Student: The target is the transcription antitermination protein NusB from Pseudomonadota: MCESPGLPVGQTEMTQKRKNKRLPEPLARKHRARKRLVQALYQMHYNDESVSSVINQFVEEQDFKKVDMAFFEKALRYIAANRTALEALIDPHLGREKASLGAVEYAVLLVAAYELSQSIETPFKVVINEAVILTTEFGAEGGHSFVNGVLKQVAGQTRPNELGV

The starting nanobody is: QVQLVQSGGGLVQAGGSLRLSCAASVRYSILYNLGWYRQAPGKQRELVADINPDGRTNYADSGKGRFTISRDNAKNTVYLQMNRLKPEDTAVYYCHAKGIFDPDIEAWGQGTQVTVSS

Tutor: All structures and binding effects here come from evaluating computer-modelled interfaces, not from measurements.

Student: Numbering each chain sequentially, would the binder edit D to T at position 102 tighten or loosen the grip?

Tutor: Neither, the prediction suggests, so the starting design remains the incumbent. D102 in CDR3 forms salt bridges with the target's K35 and R36, while uncharged threonine finds no lasting partner. The pose shifts, and binder F101 loses its backbone hydrogen bond to K35. The contacts don't explain why these losses cost so little.

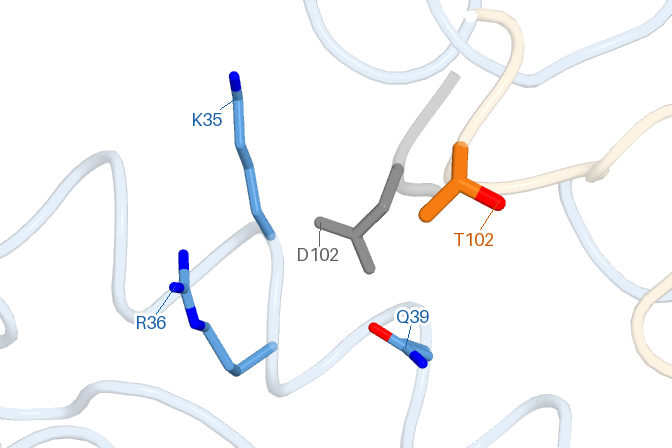
D to T at position 102 near target K35, R36 and Q39, with the old side chain gray, the new one orange and the target's residues blue. Here and below, any dashes link polar atoms that lie close in one sampled model; only those that persist from model to model count as bonds in the text.

Student: Classify R to N at position 27 as affinity-enhancing, affinity-reducing or neutral.

Tutor: Strongly affinity-reducing, as modelled. R27 in CDR1 rests against the target's Q57 and forms a salt bridge with E61. The variant has no reliable pose, probably because asparagine lacks both the reach and the charge.

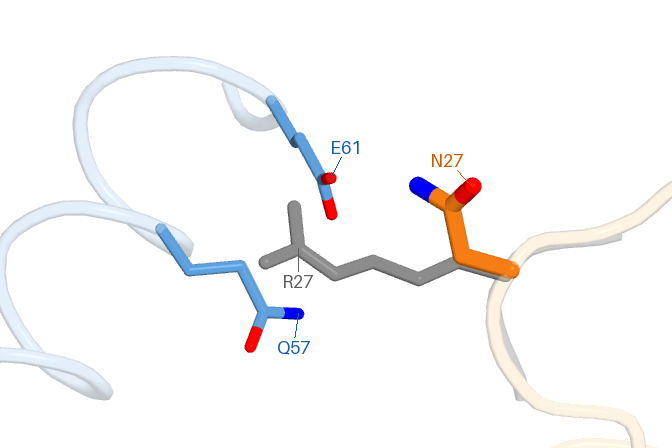
R to N at position 27, overlaid on the incumbent's pose, near target Q57 and E61.

Student: How does F to H at position 101 change binding?

Tutor: It is predicted to erode binding severely. F101 in CDR3 nestles among the target's V38, Q39, Y42 and F138, its backbone hydrogen-bonded to K35. Histidine yields no convincing complex, and its smaller, polar ring likely suits this largely hydrophobic patch poorly.

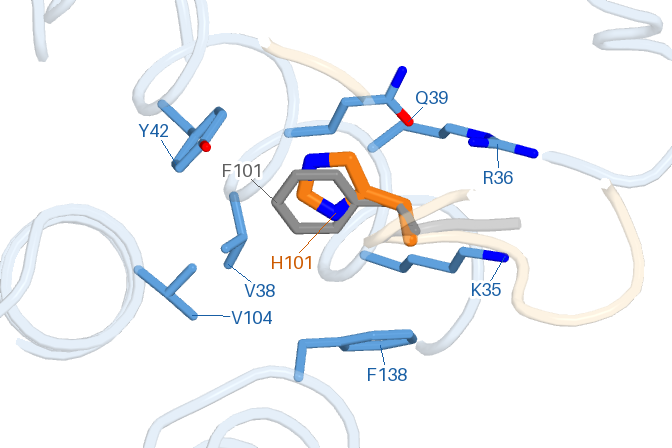
F to H at position 101, overlaid on the incumbent's pose, near target V38, Q39, Y42 and F138.

Student: Does P to L at position 53 leave binding unchanged?

Tutor: No, predicted binding falls sharply. P53 in CDR2 only grazes the target's Y42 and Y46, and with leucine the model cannot place the binder with confidence. There may be little room beside those rings.

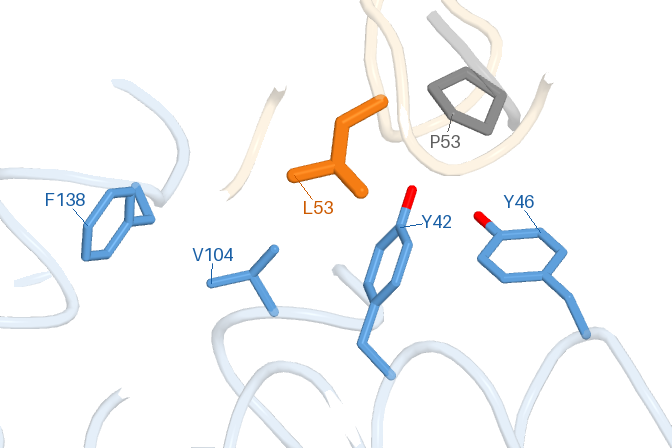
P to L at position 53, overlaid on the incumbent's pose, near target Y42 and Y46.

Student: Would R to G at position 27, Y to M at position 28 and D to V at position 102 together tighten or loosen the grip?

Tutor: Loosen it greatly, by prediction, with no dependable pose. The edits remove the charges at 27 and 102, along with the Y28 side chain, which lies against the target's Q43, N47 and E49 and hydrogen-bonds to E49. No single edit can take the blame.

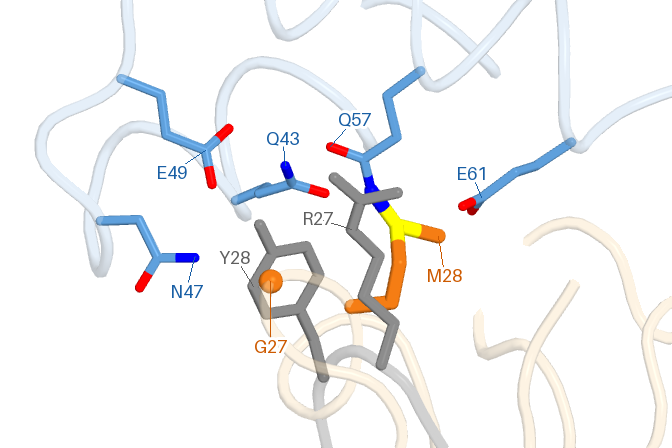
Y to M at position 28 and R to G at position 27, near target Q43, N47, E49, Q57 and E61.

Student: How would you classify I to L at position 100?

Tutor: About neutral in the model, so the incumbent stays. I100 in CDR3 brushes the target's Y42 and F138, while leucine settles against Y42. These similarly sized hydrophobic side chains appear to serve equally well.

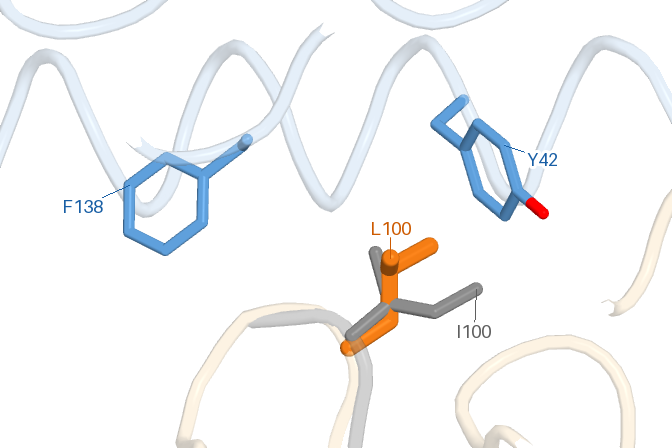
I to L at position 100, near target Y42 and F138.

Student: Explain briefly what Y to H at position 28 does to binding.

Tutor: It boosts predicted binding, and this design becomes the incumbent. The pose shifts: where tyrosine hydrogen-bonds to the target's E49, histidine bonds to Q43 and N47 while still leaning on Q43. A compact ring that can donate and accept hydrogen bonds plausibly suits these amides.

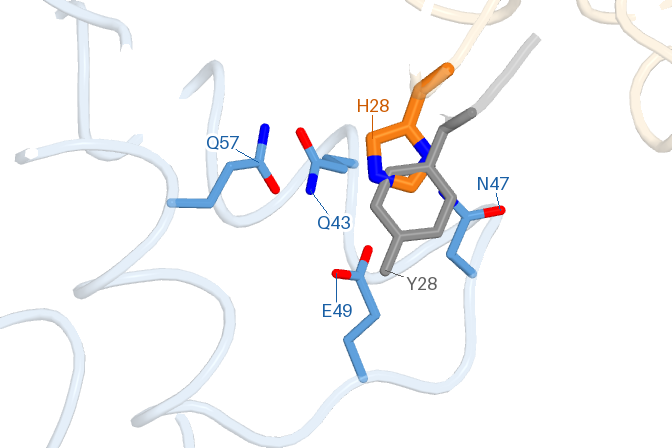
Y to H at position 28, near target Q43, N47, E49 and Q57.

Student: Is binding unchanged by F to E at position 101?

Tutor: No, it is expected to drop steeply. In the incumbent, F101 also reaches the target's V104, adding to its hydrophobic surroundings. Glutamate gives no trustworthy pose, and burying a charge there is probably costly, even with the target's K35 nearby.

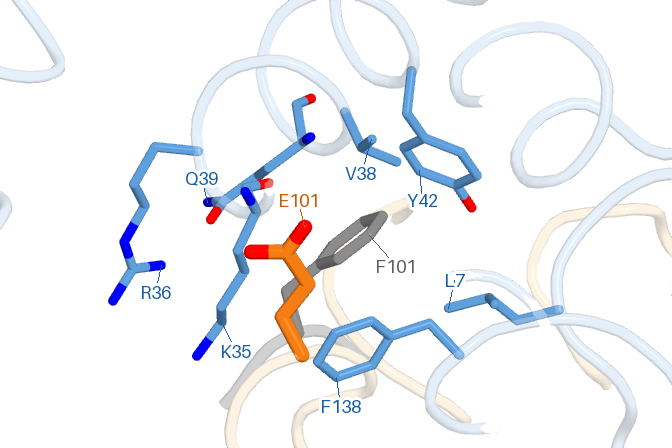
F to E at position 101, overlaid on the incumbent's pose, near target K35, V38, Y42 and F138.

Student: Would N to W at position 52 tighten or loosen the grip?

Tutor: Loosen it, according to the model. N52 in CDR2 has no persistent target contact, and tryptophan merely skims the target's E3 as the pose shifts. Its bulk may disturb the fit while offering little in return.

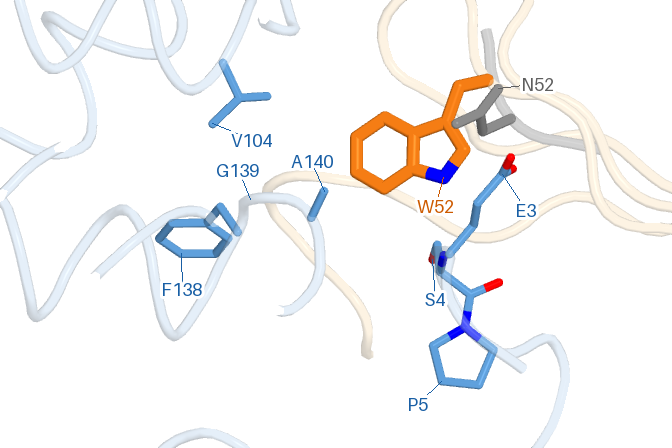
N to W at position 52, near target E3, V104 and F138.

Student: Which class does P to G at position 53 fall into?

Tutor: Affinity-enhancing, as computed, giving a new incumbent. Proline by now sits against the target's Y42 and Y46, whereas glycine makes a backbone hydrogen bond to Y46. Binder I30 loses contact with Q43. Given the leucine result, a small, flexible residue seems to let this loop approach more comfortably.

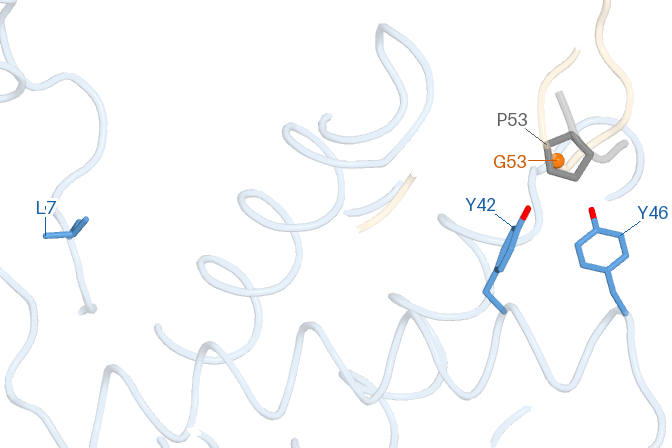
P to G at position 53, near target Y42 and Y46.

Student: How do I to F at position 30, I to K at position 100 and F to Y at position 101 jointly change binding?

Tutor: They erode predicted binding badly, leaving no credible pose. In the incumbent, all three positions touch the target's Y42, and I30 in CDR1 also hydrogen-bonds to it through the backbone and contacts Y46. Added bulk, charge or polarity could each be responsible.

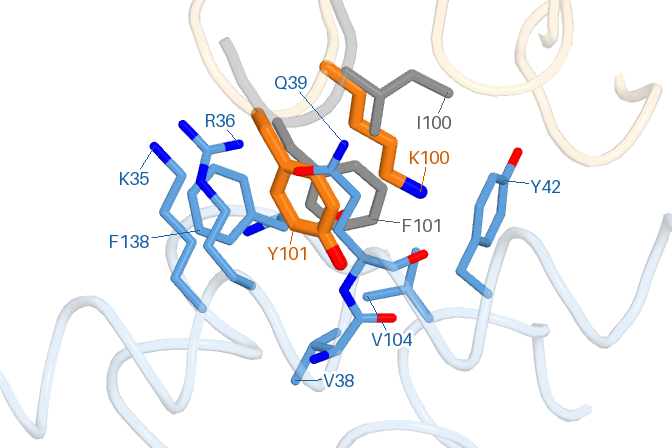
F to Y at position 101 and I to K at position 100, overlaid on the incumbent's pose, near target V38, Y42 and F138.

Student: Does D to K at position 54 leave binding as it is?

Tutor: No, modelled binding goes down. D54 in CDR2 hydrogen-bonds to the target's Y46, while lysine makes only glancing contact with the target's Y42, Y46 and L101. Its long, positive side chain apparently cannot replace that bond.

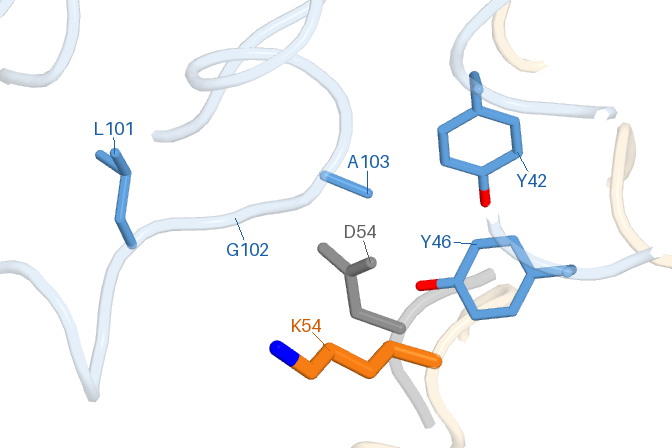
D to K at position 54, near target Y42, Y46 and L101.

Student: Would H to I at position 28, F to I at position 101 and D to N at position 102 tighten or loosen the grip?

Tutor: Loosen it drastically, the model predicts, and no pose is convincing. In the incumbent, H28 hydrogen-bonds to the target's Q43, N47, E49 and Q57, which an isoleucine side chain cannot do. The aromatic ring at 101 and the charge at 102 also go, so the causes can't be separated.

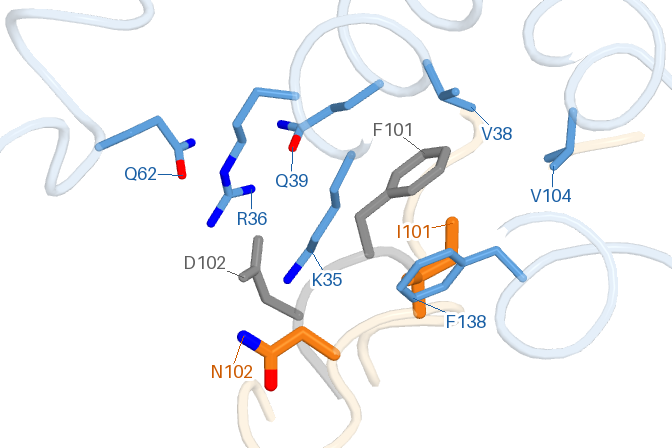
F to I at position 101 and D to N at position 102, overlaid on the incumbent's pose, near target K35, R36, V38 and F138.

Student: Classify D to S at position 102.

Tutor: Heavily affinity-reducing, by prediction. The salt bridges to the target's K35 and R36 vanish, as does the bond from binder F101's backbone to K35, though binder D54 gains contact with target G102. Threonine loses the same bonds in the starting design at little cost, so the contacts alone don't explain this. The intervening edits may matter.

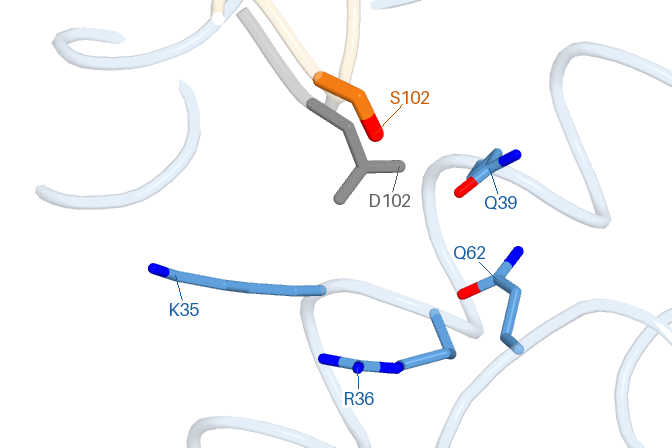
D to S at position 102, near target K35, R36 and Q39.

Student: What do S to L at position 29, L to F at position 31 and R to S at position 56 do to binding?

Tutor: They boost computed binding, and all three pass into the new incumbent. L31 in CDR1 touches only the target's Y42, whereas phenylalanine spans Q39, Y42 and Q43. Positions 29 and 56 hold no stable target contact before or after. Binder H28 trades Q43 for a hydrogen bond and packing with E61, R27 leaves Q57, and D54 gains a backbone hydrogen bond to Y46. The broader ring is a plausible contributor, but no design tests it alone.

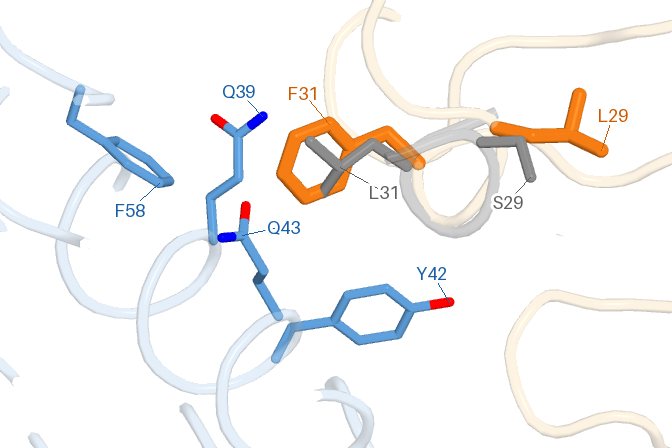
L to F at position 31 and S to L at position 29, near target Q39, Y42, Q43 and F58.

Student: Is binding unchanged with D to E at position 54, F to Y at position 101 and P to I at position 103?

Tutor: No, it falls a long way in the prediction, with no reliable pose. The edits alter D54's side chain next to the target's Y46, add a hydroxyl to F101, and replace P103, which rests on the target's F138. Losing proline could also relax CDR3, but the effects are entangled.

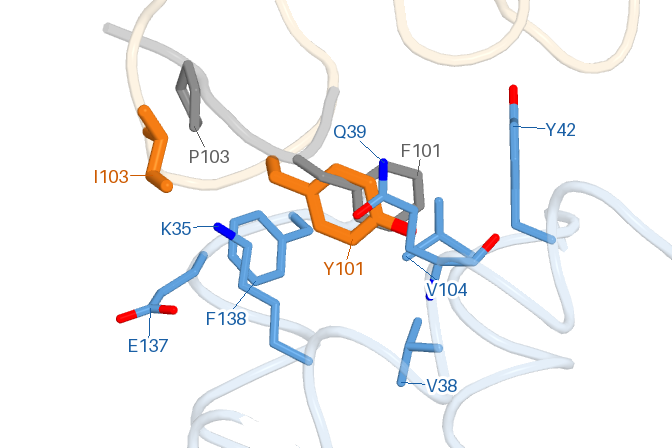
F to Y at position 101 and P to I at position 103, overlaid on the incumbent's pose, near target Y42, V104 and F138.

Student: Would F to P at position 101 tighten or loosen the grip?

Tutor: It is expected to loosen it greatly, and the binder finds no clear placement. Proline probably cannot fill the space among the target's Q39, Y42, V104 and F138, and its constrained backbone may upset the hydrogen bond to K35.

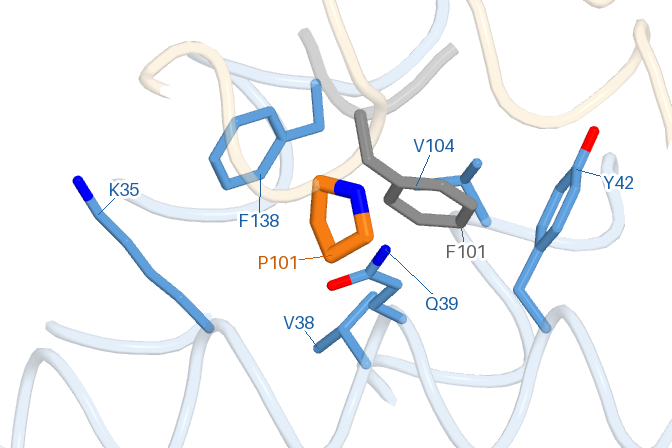
F to P at position 101, near target K35, Q39, Y42, V104 and F138.

Student: And how would you classify F to Y at position 101 alone?

Tutor: Strongly affinity-reducing in the model, again without a dependable pose. Tyrosine adds just a hydroxyl, suggesting that the patch around the target's Y42, V104 and F138 is too snug or too nonpolar for it. This edit could suffice to explain the combined designs that contain it.

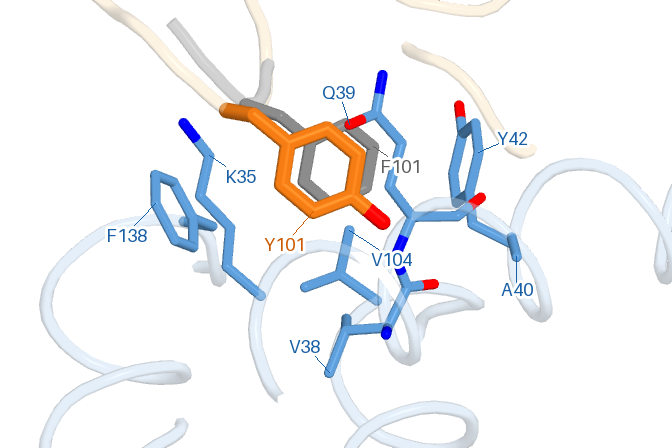
F to Y at position 101, overlaid on the incumbent's pose, near target Q39, Y42, V104 and F138.

Student: Which design is best overall?

Tutor: The incumbent carrying H28, L29, F31, G53 and S56. Its predicted binding is far better than the starting design's, and its interface is modelled with confidence. Its sequence is: QVQLVQSGGGLVQAGGSLRLSCAASVRHLIFYNLGWYRQAPGKQRELVADINGDGSTNYADSGKGRFTISRDNAKNTVYLQMNRLKPEDTAVYYCHAKGIFDPDIEAWGQGTQVTVSS

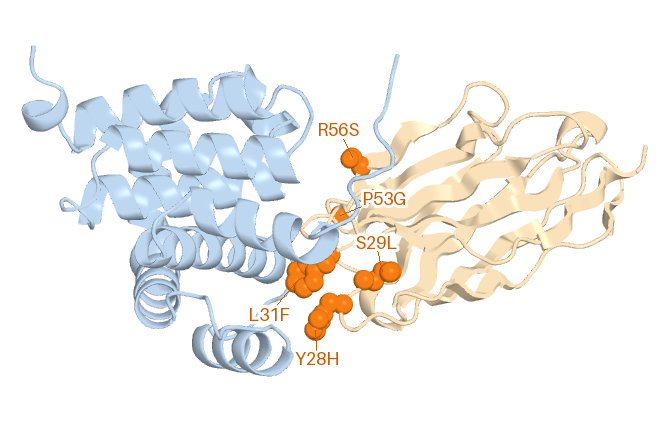
The whole final complex, with the target pale blue, the binder pale orange and side chains that differ from the start as orange spheres.

Student: So what does this target want from a binder?

Tutor: The predictions favor a hydrophobic center around the target's helical Y42. Binder position 101 needs phenylalanine, as histidine, glutamate, proline and tyrosine all fare far worse. I30, F31 and P103 extend the packing across the target's Y46, Q39, Q43 and F138, though their individual contributions are untested. Position 100 accepts isoleucine or leucine.

Around that center, the predictions favor polar partners: binder R27 beside target E61, H28 hydrogen-bonding to Q57 and E61, and D102 paired with K35, although threonine is tolerated there in the starting design. Near the target's Y46, they favor tiny G53 and short, acidic D54. Avoid bulk at 52 and 53, lysine at 54, asparagine at 27 and serine at 102.